A nanobody against the ferrous iron-binding region of desulfoferrodoxin

Target, from Desulfurobacteriaceae: MKVFGPEPEGKRKHTPVIEAPAKVKKGEWFDVKVVVGKDIAHPNTKEHWIAHISLWAGDFLVAKADLEPEKAASEVIFKVKLEETTTLTAHAYCNLHGLWHSEEVTVEVEE

Starting nanobody: QVQLQESGGGLVQAGGSLRLSCAASGSSVIILEMGWYRQAPGKEREQVAGIDIFGYTNYADSVKGRFTISRDNDTVYLQMNSLKPEDTAVYYCAAEAIRRGGSGGGFDYWGQGTQVTVSS

The predicted pose of the binder on its target:
Amino acid sequence: MKVFGPEPEGKRKHTPVIEAPAKVKKGEWFDVKVVVGKDIAHPNTKEHWIAHISLWAGDFLVAKADLEPEKAASEVIFKVKLEETTTLTAHAYCNLHGLWHSEEVTVEVEE
Amino acid sequence: QVQLQESGGGLVQAGGSLRLSCAASGSSVIILEMGWYRQAPGKEREQVAGIDIFGYTNYADSVKGRFTISRDNDTVYLQMNSLKPEDTAVYYCAAEAIRRGGSGGGFDYWGQGTQVTVSS
Repeated sequence: MKVFGPEPEGKRKHTPVIEAPAKVKKGEWFDVKVVVGKDIAHPNTKEHWIAHISLWAGDFLVAKADLEPEKAASEVIFKVKLEETTTLTAHAYCNLHGLWHSEEVTVEVEE
Repeated sequence: QVQLQESGGGLVQAGGSLRLSCAASGSSVIILEMGWYRQAPGKEREQVAGIDIFGYTNYADSVKGRFTISRDNDTVYLQMNSLKPEDTAVYYCAAEAIRRGGSGGGFDYWGQGTQVTVSS
């Protein structure tokens, strides 16, 4: 599915939402949570589920999680380390409705 | 500048086959997903098939088992078998991309469309 941008706040079913600290220390590990179905639950059946969630730093893939239907919720916590202030985006793939991506979230990196 | 170039449309008898191709040009982007949409006269544009950068595919229920999407680098193909008159439409290639060296913000772009006509 072609992605036309995030669903509006309060209506997010496919649009992944990033939860990350606003500031982190250079070189220290921190959690980045990505949630699909934040406002409206997404189906999770063998016929209709979120098949993968990926986290991107600019144009570089940080990590991708492949999710089994019915057995894995459509949310993932990634352990991330940054060396400089970075904009994160997340992508989620629905097996029926294609790829969806988050709004940009900037994580400030301090020394 | 990015562009999509479709080819392979035409007239075919019911039960026949066509293969659509769509080539993306532009070295400044990473294409995250490519796919096909169609629009019949008097109808809204509908999703047909998509394939993402990792090779995951999606299909509309009306084409499952008859159509196969595939991707080779920045070219996407749609193999359309067992065509029916209701498959008659303008078929549009579409892509979602991010810019190399950019923040990861995505954008969509579309081809001009190619006519597929299935006669009974």

The site consists of β-strands and neighbouring loops. Initially, the binder's CDR1 meets target W56, D59 and L99, CDR2 lies against target H52 and Y93, and CDR3 reaches target D59, H101 and E104. Numbering runs sequentially along each chain, without an antibody scheme, and all mutations are in the binder. Every structure and effect on binding comes from prediction, not laboratory measurement.

1. S103G and G105L alter CDR3. One would expect this mutant to bind far more weakly than the starting design. Both original residues hydrogen-bond to target E104, G105 through its backbone. The mutant has no reliable placement, so its contacts cannot explain the loss.

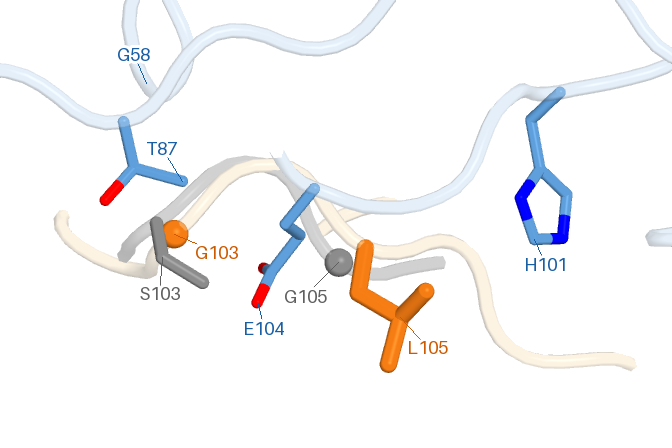
S103G and G105L near target T87, H101 and E104, with old side chains gray, new ones orange and target residues blue. Dashes in these pictures mark polar contacts in a single prediction; only those that persist from model to model count as bonds in the text.

2. F54L in CDR2 accompanies S103D. The predicted grip is much looser than before. Binder F54 originally rests against target H52, L61 and K64. Leucine removes its ring, while aspartate could repel target E104, but the mutant's position is too uncertain to confirm either explanation.

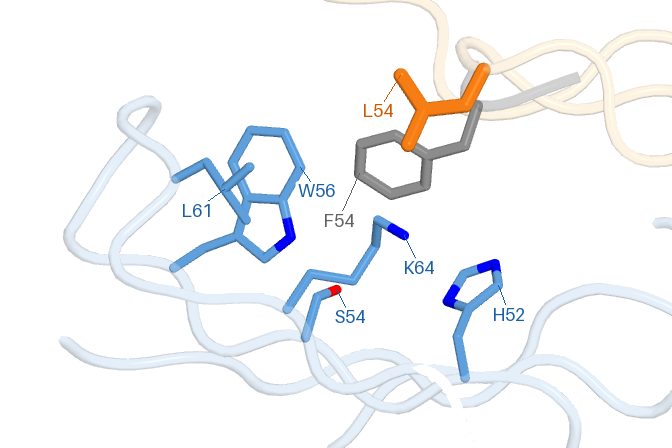
F54L laid onto the earlier design's pose, near target H52, L61 and K64.

3. N58H in CDR2 is paired with E96I in CDR3. Versus the starting design, this mutant is predicted to be the stronger binder. Histidine retains asparagine's hydrogen bonds to target Y93, loses one to M1, and extends its packing from L96 to Y93, H97 and G98. Isoleucine trades a hydrogen bond to target H101 for contact with K2 and L99. Broader packing plausibly helps, and both mutations are carried forward.

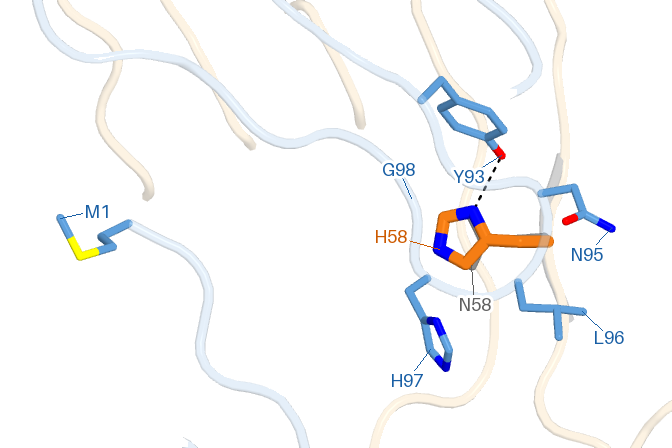
N58H beside target Y93, L96, H97 and G98.

4. L32V in CDR1 comes with the reversion H58N. One would expect weaker binding than with the best design so far. Valine keeps leucine's partners, target W56, H91 and L99. Asparagine still hydrogen-bonds to target Y93 but covers less surface than histidine, the more visible loss.

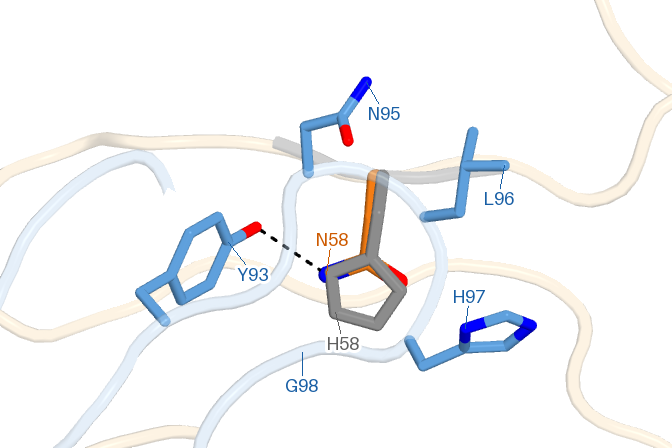
H58N beside target Y93, L96, H97 and G98.

5. F54Y is combined with G105D. The modelled grip loosens sharply. Tyrosine retains target H52 and K64 but loses the hydrophobic L61. Aspartate brings a negative charge close to target E104, which glycine only grazed. Both lost packing and repulsion could contribute.

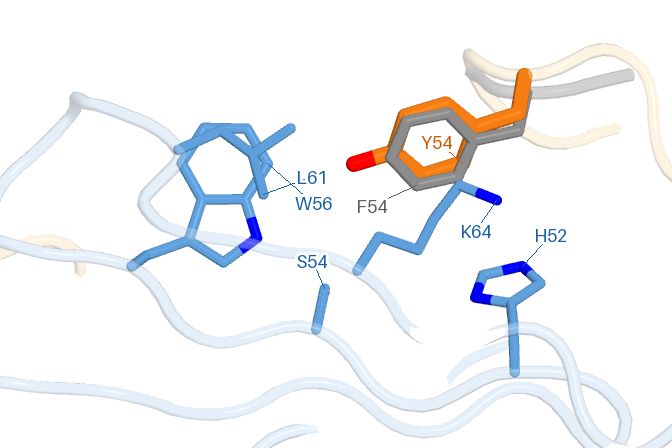
F54Y near target H52, L61 and K64.

6. Y56W in CDR2 joins G106P in CDR3. Against the best design so far, this is predicted to be the stronger binder. Tryptophan gives up tyrosine's hydrogen bond to target D66 but adds W49 to its contacts with A51, H52 and Y93. Proline fits against target T89, H91 and H101, where glycine merely brushed H101, and may also stiffen the loop. Both are kept, though their contributions cannot be separated.

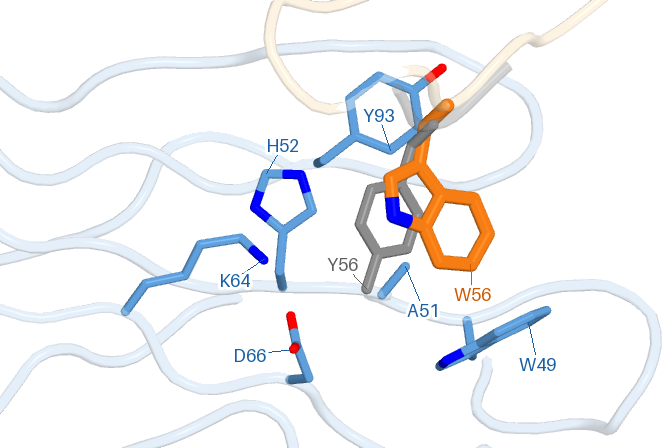
Y56W among target W49, A51, H52, D66 and Y93.

7. F107Y and D108G change adjacent CDR3 residues. One would expect much weaker binding. Neither original residue has a lasting target contact, and the replacements only skim target V3 or F4. Binder A94 and I96 gain contact with target F4, while I96 leaves target L99. These exchanges do not readily explain so large a loss.

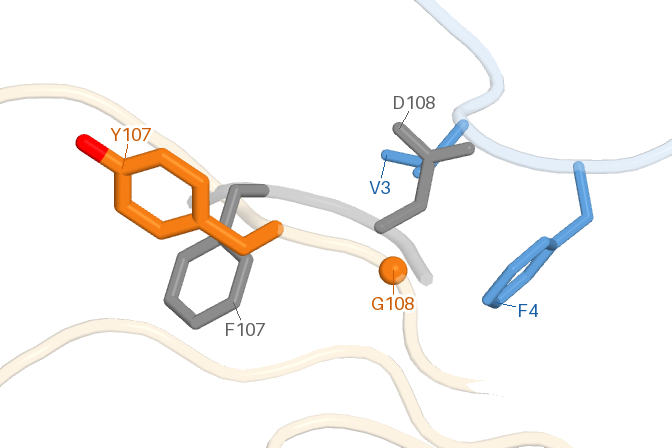
F107Y and D108G near target V3 and F4.

8. W56D is made with I96A. The predicted grip is far looser. Aspartate hydrogen-bonds to target H52 but abandons tryptophan's packing against W49, A51 and H52, and alanine no longer reaches target L99. The binder shifts, pulling its P106 off target T89 and H91. A new polar bond apparently cannot replace this much packing.

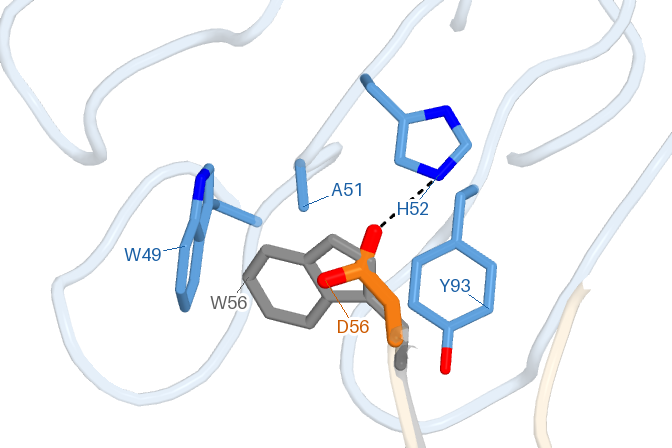
W56D near target W49, A51, H52 and Y93.

9. G35R in CDR1 accompanies S103F. Versus the best design so far, this is predicted to be a much weaker binder. Unlike glycine, arginine reaches target F4 and the L99 backbone, while phenylalanine loses serine's faint contacts. Binder R45, Q47 and H58 each lose an interaction, suggesting that the added bulk disturbs the fit.

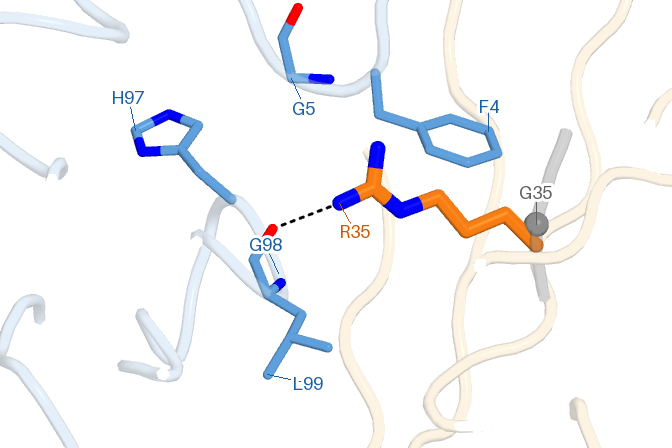
G35R near target F4, G98 and L99.

10. F54D and H58Y both alter CDR2. One would expect binding to weaken greatly. Aspartate replaces the ring lying against target H52, L61 and K64, and tyrosine enlarges the one beside target Y93. No dependable binding arrangement emerges, leaving the cause unresolved.

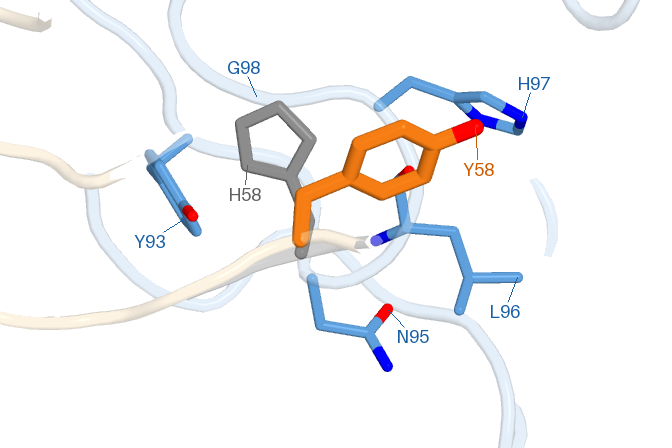
H58Y laid onto the earlier design's pose, near target Y93, L96 and G98.

11. I30L in CDR1 comes with R99S in CDR3. The computed grip is looser than before. Residue 30 moves from target D59 to W56, while serine, like arginine, scarcely meets D59. Binder R45 loses target F4 and binder H58 its packing against target Y93, so the cost may be indirect.

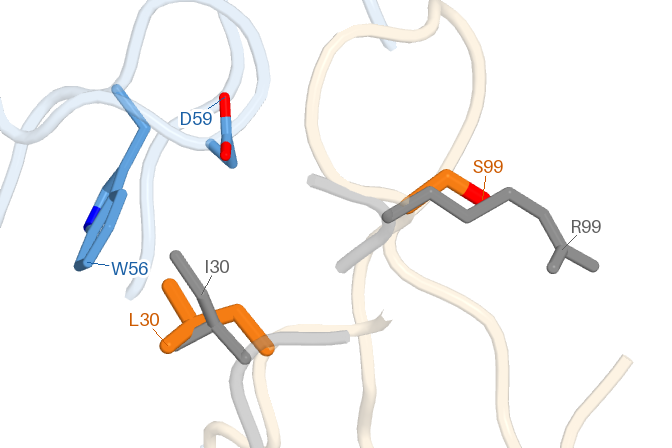
I30L and R99S near target W56 and D59.

12. H58N is paired with G105I. Compared with the best design so far, this is predicted to be the weaker binder. Isoleucine exchanges glycine's backbone hydrogen bond to target E104 for packing against T89, H101 and E104. Asparagine again sheds packing against target Y93, H97 and G98, which may outweigh that gain.

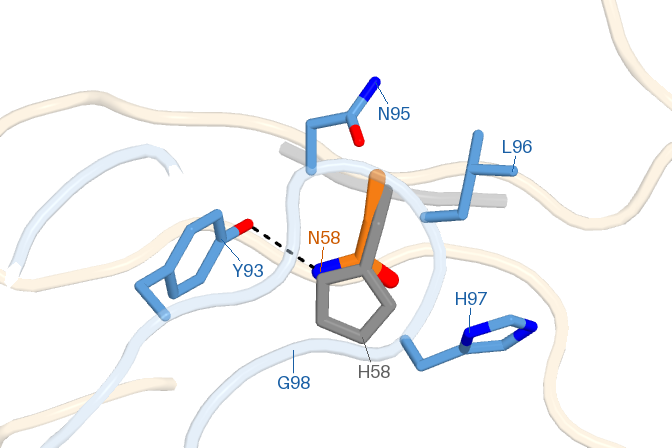
H58N near target Y93, L96, H97 and G98.

13. I98V and G105T alter CDR3. One would expect this mutant to bind more weakly. Threonine touches and hydrogen-bonds to target E104, but the shorter valine loses isoleucine's contact with target D59. Binder P106 also leaves target T89. The added hydrogen bonding seems insufficient compensation.

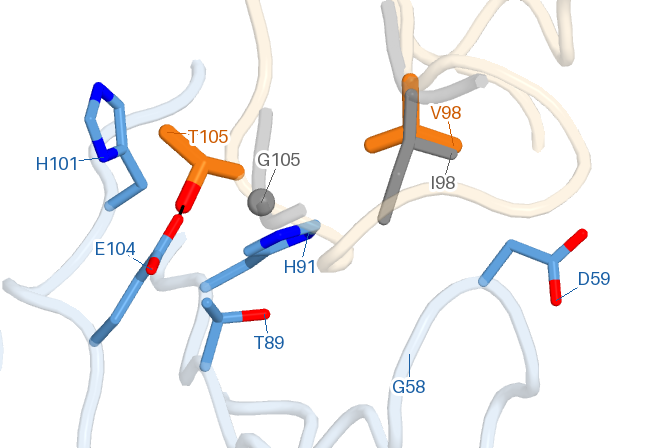
I98V and G105T near target D59, T89 and E104.

14. H58N and P106G restore two starting residues. The predicted grip loosens. Asparagine preserves hydrogen bonding to target Y93 with less packing, and glycine surrenders proline's contacts with target T89 and H91, only brushing H101. The result is consistent with either ring, or both, being useful.

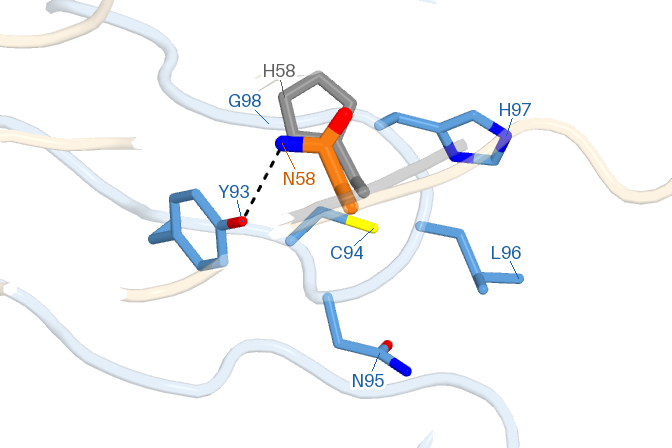
H58N beside target Y93, N95, L96 and G98.

15. H58A is combined with I98L. Versus the best design so far, this is modelled as a far weaker binder. Alanine loses both histidine's hydrogen bond to target Y93 and its close packing. Leucine only grazes target D59, where isoleucine rested, suggesting that branching matters as well as size.

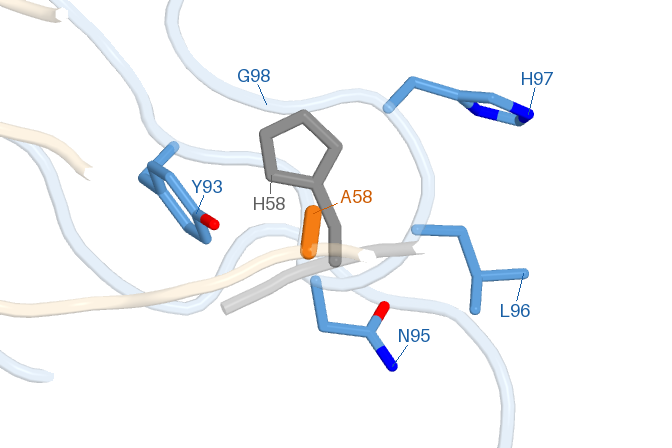
H58A near target Y93, L96 and G98.

16. G105I is made with D108G. One would expect tighter binding than with the best design so far. Isoleucine again trades a backbone hydrogen bond for packing against target T89, H101 and E104. Glycine replaces an unengaged aspartate and may make room, since binder A94 now meets target F4, and I96 meets V3 and F4. Both mutations are carried forward. Each appeared earlier in a mutant predicted to be weaker, so the accompanying change matters.

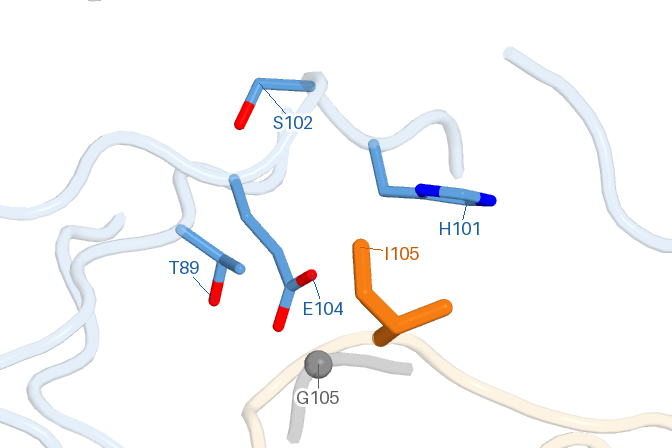
G105I beside target T89, H101 and E104.

17. E33A in CDR1 accompanies Y109V in CDR3. The modelled grip is much looser. Alanine touches target F4 but forfeits glutamate's hydrogen bond to the target L99 backbone, plausibly an anchor. Valine loses tyrosine's slight contact with target F4.

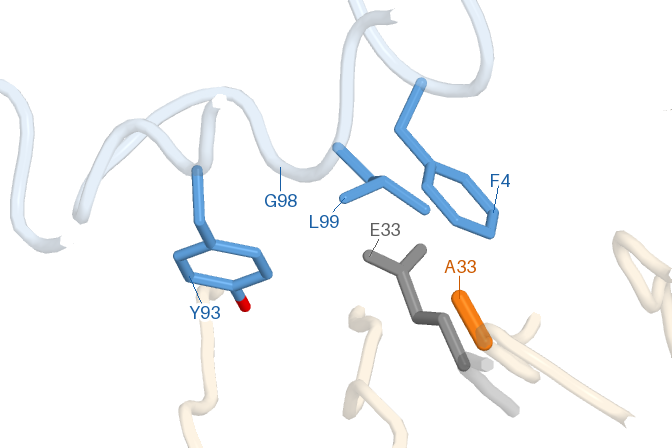
E33A near target F4 and L99.

18. L32K is paired with F54V. Against the best design so far, this is predicted to be a much weaker binder. Lysine keeps target W56 and hydrogen-bonds to H91 but leaves L99. Valine loses target H52 and K64 and hardly reaches L61. The binder shifts, and its E33 and D52 lose their hydrogen bonds, suggesting that the hydrophobic residues help hold these polar groups in place.

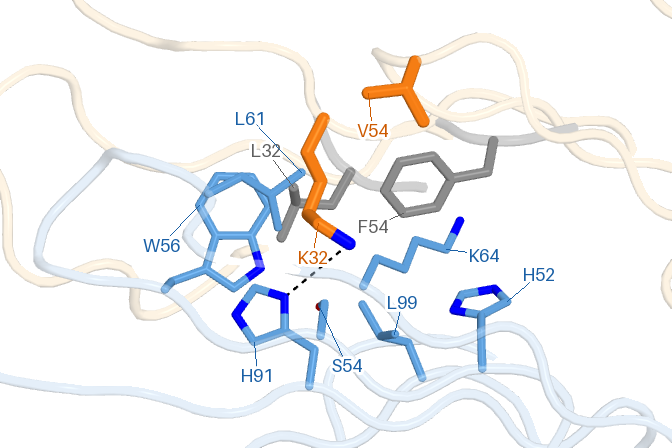
L32K and F54V near target H52, W56, L61, K64, H91 and L99.

The best design overall is mutant 16, carrying Y56W, N58H, E96I, G105I, G106P and D108G. It has a confidently modelled interface and is predicted to bind far more strongly than the starting nanobody.

Final sequence: QVQLQESGGGLVQAGGSLRLSCAASGSSVIILEMGWYRQAPGKEREQVAGIDIFGWTHYADSVKGRFTISRDNDTVYLQMNSLKPEDTAVYYCAAIAIRRGGSGIPFGYWGQGTQVTVSS

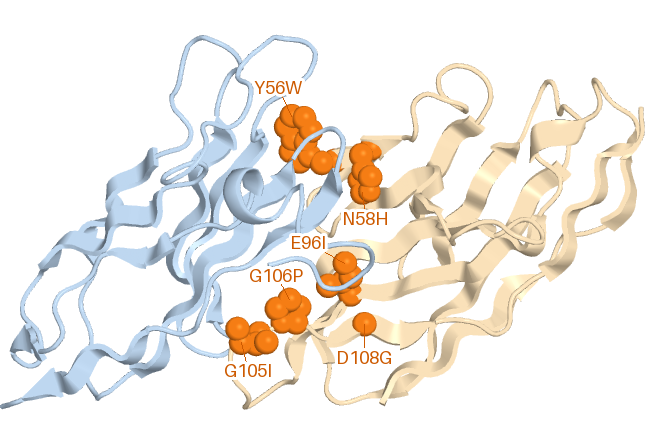
The final complex, with the target pale blue, the binder pale orange and side chains that differ from the start as orange spheres.

Because mutations came in pairs, preferences at single positions remain inferences. The predictions favor three rings in CDR2: phenylalanine at 54 against target H52, L61 and K64, tryptophan at 56 against target W49, A51, H52 and Y93, and histidine at 58 against target Y93, L96 and G98.

Elsewhere they favor nonpolar side chains: leucine at 32 for target W56 and L99, isoleucine at 96 for target V3 and F4, isoleucine at 98 for target W56 and D59, and isoleucine and proline at 105 and 106 around target H101, together with glycine at 108. Binder E33, D52 and S103 supply hydrogen bonds to the target's L99 backbone, H52 and E104, respectively.

The predictions disfavor shrinking the CDR2 rings, placing acidic groups near target E104, adding bulk at binder position 35, and exchanging broad packing for an isolated hydrogen bond. Every mutant replacing binder F54 or S103 is predicted to bind far more weakly, so both are best retained.